Shaping a minibinder for MepH

A tryptophan on a surface loop is the landmark of this site on MepH, a murein DD-endopeptidase from Enterobacteriaceae. Facing it is a helical minibinder of 86 residues.

Target sequence: MAIHRLEQQLGKPYVWGGTRPDQGFDCSGLVFYAYNKILEAKLPRTANEMYHYRRATIVANNDLRRGDLLFFHIHSREIADHMGVYLGDGQFIESPRTGETIRVSRLAEPFWQDHFLGARRILTEETIL

Starting binder: DELERELRRKVRELAEEAKEVAGGEEVLSEKDIEELVRKLKVWKLSKEDPYKGMAAEIAVELKFAPLIGGDERLRRLFAKFLQEVN

Predicted complex (target, then binder):
């Protein structure tokens, strides 16, 4: 399962452009790795491309489910420049920045609340191989 | 500024390595070097603040992205550079 693949990466380093466990991952590279082996149509590479991906369903903030992609605008006002995957119970997994490791963060923290752009759902019976 | 001079020295070394990877073509202009030095200084000074540090990291990465132009060899070089400067 895709979420199990994500959880196996906890503690691995953030590496810009990284997409493999032996290399490390950037924010979207983690999702690219975990999801693209099981999706019929592959996700694009960057967080902003995933945020605008036509095959993903827009998810309302009160309808978040385990596996939904969460997008943030940390540096840019209008561009999704960070992302993670919702795990349920207000938690999400993300690869943060150089010098840090893949971790579980809480969506209720003011920083994440202040920078949240929205959510997308790509894992459905129609999209999975 | 000692940090800024150190960073400029490292970015100039990166520029030479990038040029070699690109087959002799200039990848970082002088303007790119100075802009990257300024962003890396903010990045280094923001390390202890997890939120400012993430924003600064993104700012550096956004500066690198257009210079790489999809060249995986350049991407690996710049990713290695960030790890070494950290």

Every structure and binding verdict here comes from computation rather than experiment. In the starting model, binder helices 3 and 4 meet that tryptophan, W16, and helix 3 also runs past target H75 and R97. Each mutant is built on the working design, the best so far, and replaces it only by outranking it.

1. Problem: What do G53S and M54Q do in helix 3? Solution: Predicted affinity decreases. S53 hydrogen-bonds to target R97, and Q54 to target E94 and R103. However, methionine's packing against target H82 and W112 disappears, as does binder K47's backbone bond to R97. The new polar contacts may not repay those losses.

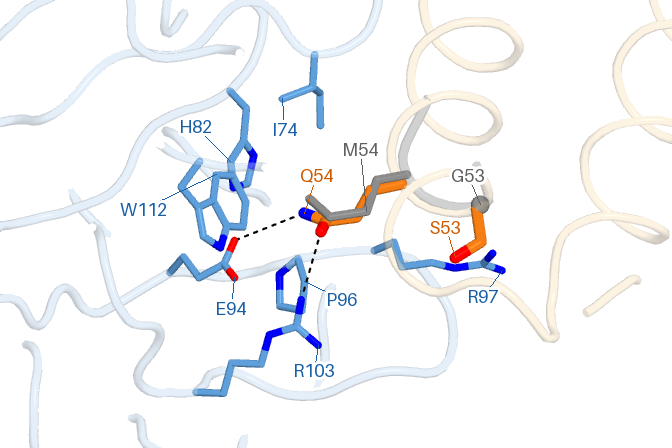
M54Q and G53S near target H82, E94, R97 and R103, with old side chains gray, new ones orange and target residues blue. Here and below, any dashes link polar atoms that lie close in one sampled model; the text follows the consensus of the predictions, so the two can differ.

2. Problem: How do E61M in helix 3 and R75K in helix 4 fare? Solution: The mutant ranks lower. M61 still touches target W16 but loses glutamate's hydrogen bond to Y14. K75 gives up arginine's bond to the W16 backbone and lies near target R45, where the like charges may repel.

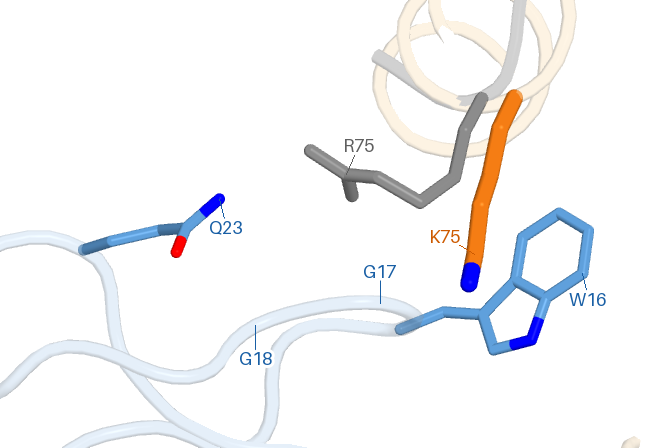
R75K beside target W16, G17, G18 and Q23.

3. Problem: What follows from Y51E and M54W in helix 3? Solution: Predicted affinity increases, and both substitutions enter the working design. E51 keeps tyrosine's contact with target F111 and adds a hydrogen bond to H115. W54 retains methionine's target partners (I74, H82, P96, R97 and W112), reaches F111 and bonds to the P96 backbone. Its broad ring plausibly fills this ring-rich pocket better, though either substitution could supply the gain.

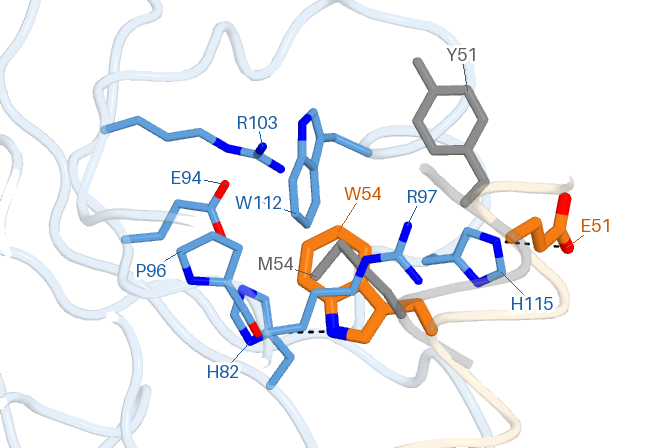
M54W and Y51E among target H82, P96, W112 and H115.

4. Problem: What if E57R and E61K reverse two charges on helix 3? Solution: The mutant comes out far behind in the prediction, with no reliable placement on the target. The glutamates it replaces hydrogen-bond to target T98 and Y14, respectively. Long, positive side chains may suit this stretch poorly.

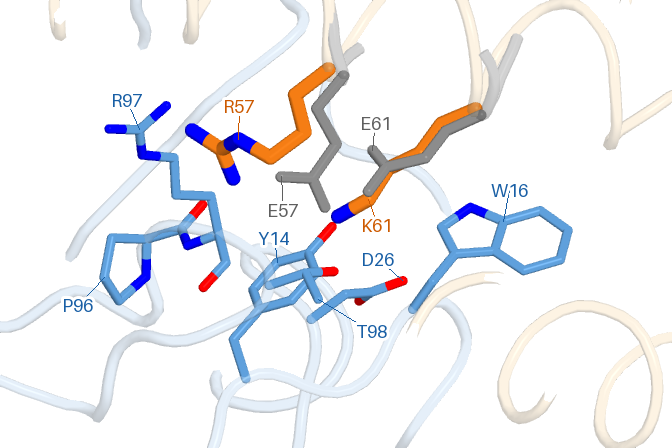
E57R and E61K laid onto the earlier design's pose, near target Y14, W16 and T98.

5. Problem: And if E61K is paired with its neighbor L62F? Solution: This pair is predicted to be harmful. Like glutamate, K61 bonds to target Y14 and rests against W16, while F62 trades a glancing contact with target H75 for equally faint ones with S76 and D81. Binder R75 and F78 lose their packing against W16, which may explain the decline.

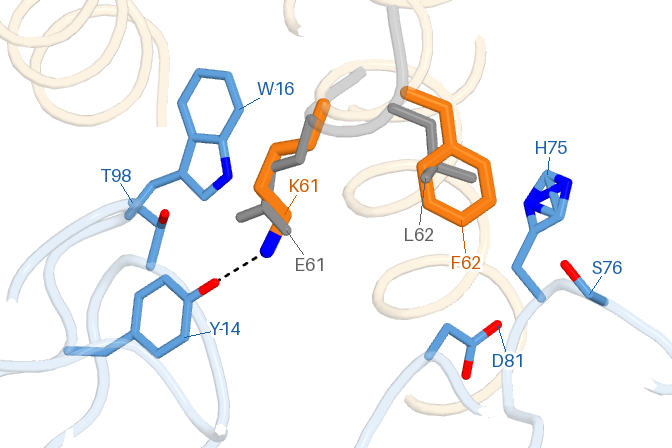
E61K and L62F with target Y14, W16, H75, S76 and D81.

6. Problem: How does helix 3 respond to I58Q and E61I? Solution: Predicted affinity decreases sharply, and the binder's position becomes uncertain. Glutamine puts a polar group where I58 nestles against target I74, H75 and D81, and isoleucine at 61 cannot hydrogen-bond to target Y14. Either mismatch could contribute.

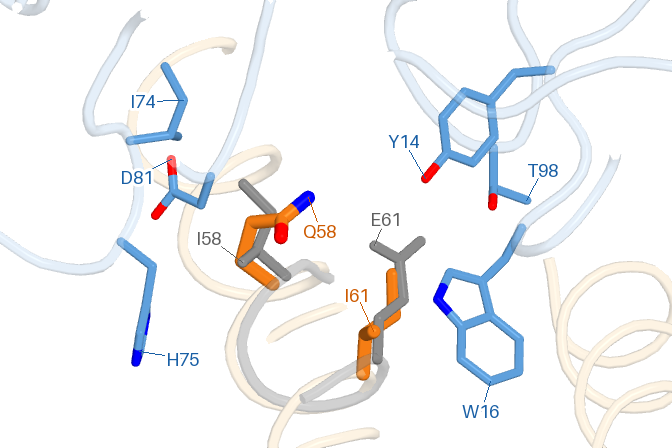
I58Q and E61I near target Y14, W16, I74, H75 and D81.

7. Problem: What about I58L and E61Y at the same positions? Solution: The mutant ranks far lower and yields no dependable complex. Leucine stays hydrophobic but branches differently beside target I74, while tyrosine brings a bulky ring to glutamate's place by target Y14 and W16. Shape may matter here as well as polarity.

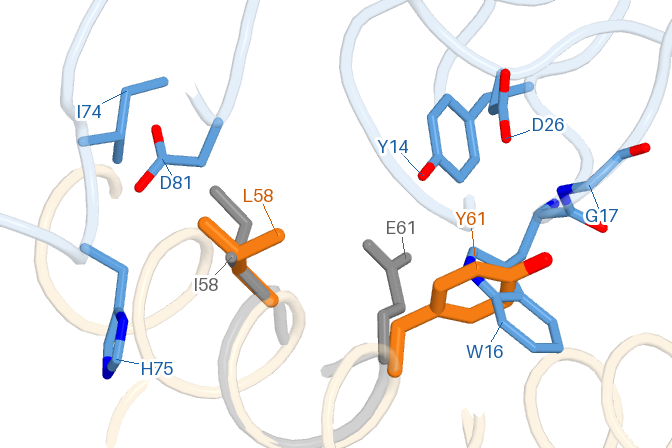
I58L and E61Y superimposed on the earlier design's pose, beside target Y14, W16, I74 and H75.

8. Problem: What do E72L and R75Y bring to helix 4? Solution: They are predicted to be severely damaging. L72 loses glutamate's light touch on target Q23. Y75 still lies against target W16 and G17 but lacks arginine's hydrogen bond to the W16 backbone, hinting that packing alone is insufficient at this loop.

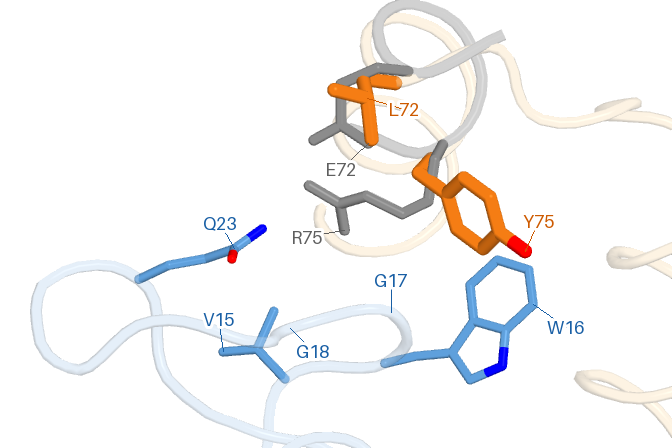
R75Y and E72L alongside target W16, G17 and Q23.

9. Problem: Where do E72R and A79V, also in helix 4, leave the design? Solution: It falls far behind in the prediction, without a trustworthy docking. The original residues only graze the target, E72 at Q23 and A79 at V15 and W16, so their contacts do not explain so large a drop.

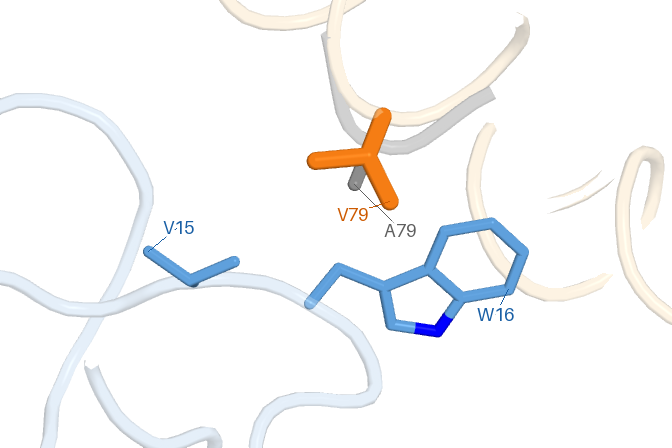
A79V next to target V15 and W16.

10. Problem: What happens with E51Y and W54A in helix 3? Solution: Predicted affinity decreases steeply, and no convincing arrangement emerges. Restoring tyrosine removes the glutamate that bonds to target H115. Alanine is probably too short to span the pocket that tryptophan occupies between target I74, P96 and W112.

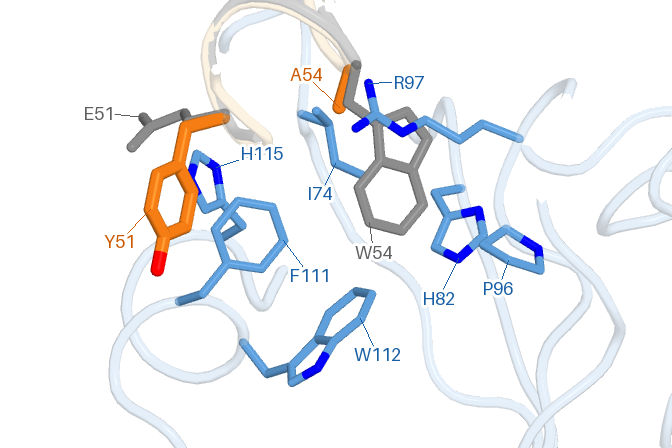
W54A and E51Y placed on the earlier design's pose, amid target I74, P96, W112 and H115.

11. Problem: How do I58N in helix 3 and R75T in helix 4 perform? Solution: The mutant ranks much lower, and its contacts cannot be read with confidence. Asparagine may pack poorly where isoleucine meets target I74 and H75, and threonine likely lacks arginine's reach to the target's W16 backbone.

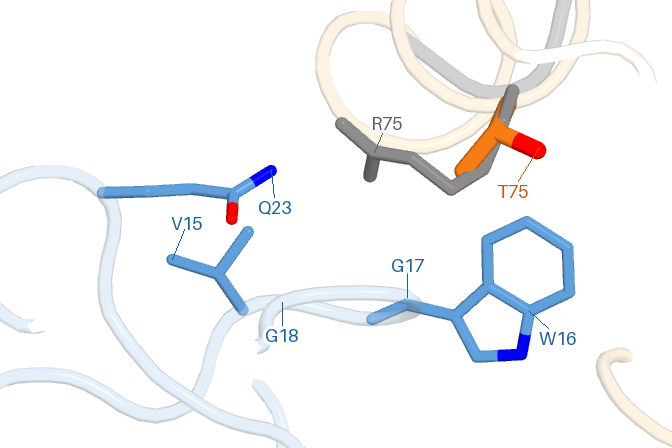
R75T near target V15, W16, G17 and G18.

12. Problem: What is the effect of L62Y and A65Y in helix 3? Solution: The pair is predicted to be very harmful. Both positions go from skimming the target to packing against it, Y62 at D81 and Y65 at W16. Meanwhile, binder R75 and F78 stop packing against W16, suggesting that the added bulk displaces more useful contacts.

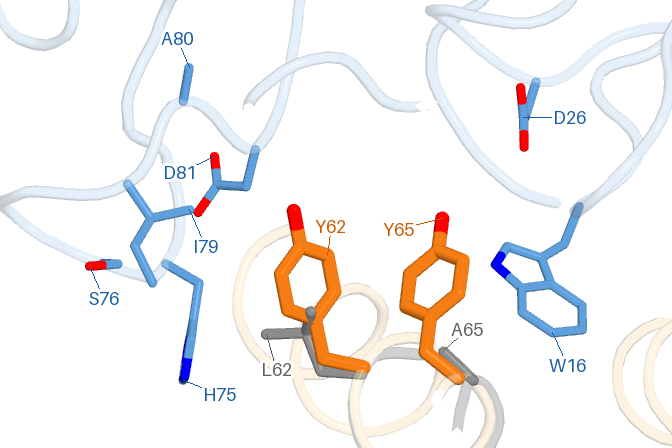
L62Y and A65Y with target W16, H75 and D81.

13. Problem: What comes of I58Q in helix 3 with L82I in helix 4? Solution: Predicted affinity decreases greatly, leaving the binding geometry unresolved. Position 58 again turns polar beside target I74, and the leucine resting on target W16 gives way to a differently branched side chain. Both patches may suffer.

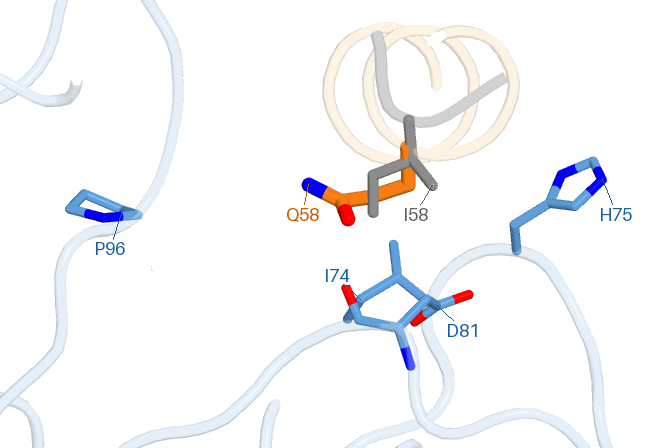
I58Q among target I74, H75, D81 and P96.

14. Problem: How does W54A behave alongside A65E in helix 3? Solution: The combination is predicted to be highly damaging, with no settled fit to the target. It strips the large ring from the pocket by target H82 and W112, and puts a charge where alanine brushes target W16. Their separate costs are unknown.

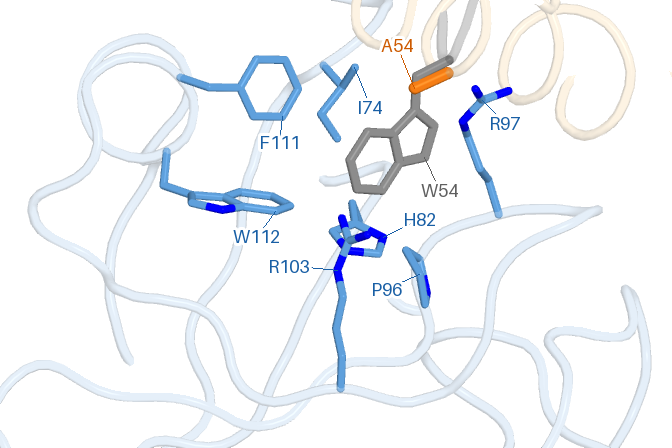
W54A near target I74, H82, P96, F111 and W112.

15. Problem: What do A22R in helix 1 and A59E in helix 3 change? Solution: The mutant comes out far ahead in the prediction and becomes the working design. Where alanine simply touches target H75, E59 adds a hydrogen bond, a natural pairing of carboxylate and histidine. The gain comes despite binder W54 losing its bond to target P96, and binder A55 its contact with target I74. Position 22 has no lasting target contact before or after, so E59 is the likelier contributor, but no mutant isolates it.

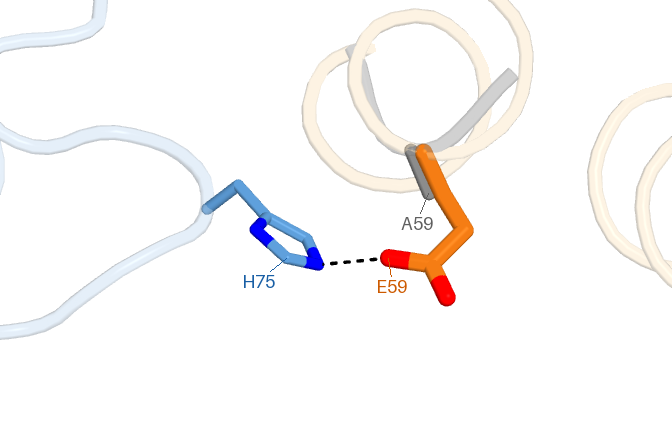
A59E beside target H75.

16. Problem: How do E57S and I68V in helix 3 compare? Solution: They are predicted to be advantageous, and both are kept. S57 gives up glutamate's hydrogen bonds to target T98 and only grazes R97, while the smaller V68 preserves isoleucine's contact with target W16. Binder E72 also loses a bond to target Q23. These contacts do not explain the gain.

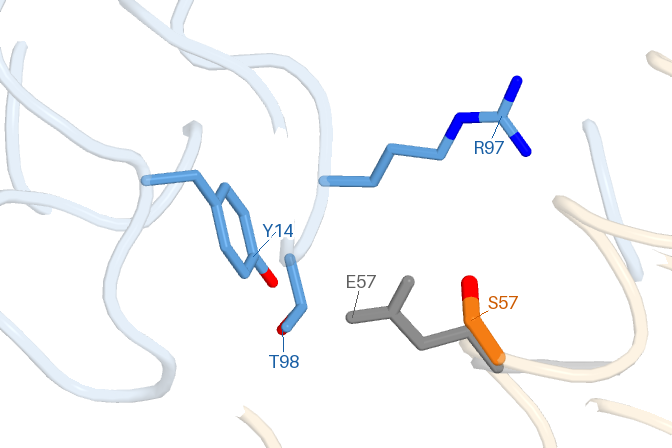
E57S near target Y14, R97 and T98.

That last mutant is the best overall, carrying A22R, Y51E, M54W, E57S, A59E and I68V. It ranks far above the start, and its interface is confidently predicted.

Final binder: DELERELRRKVRELAEEAKEVRGGEEVLSEKDIEELVRKLKVWKLSKEDPEKGWAASIEVELKFAPLVGGDERLRRLFAKFLQEVN

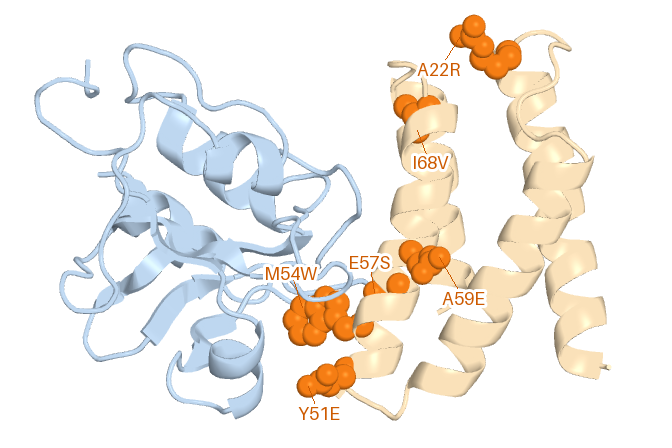
The final complex, with the target pale blue, the binder pale orange and side chains that differ from the start as orange spheres.

What does MepH want from a binder? Because substitutions come in pairs, the preferences of single positions are inferences. The predictions favor tryptophan at binder position 54, filling the pocket by target H82, P96 and W112, with glutamate at 51 bonding to target H115. At target H75, they favor isoleucine at 58 for packing and glutamate at 59 for hydrogen bonding. A small serine serves at 57.

Around target W16, the predictions favor a hydrophobic cradle of binder F64, V68, F78, A79 and L82, with E61 bonding to target Y14 and R75 to the W16 backbone. They disfavor alanine or glutamine at 54, polar residues at 58, replacements for E61 or R75, and bulky rings at 62 and 65 that may disturb the packing around W16.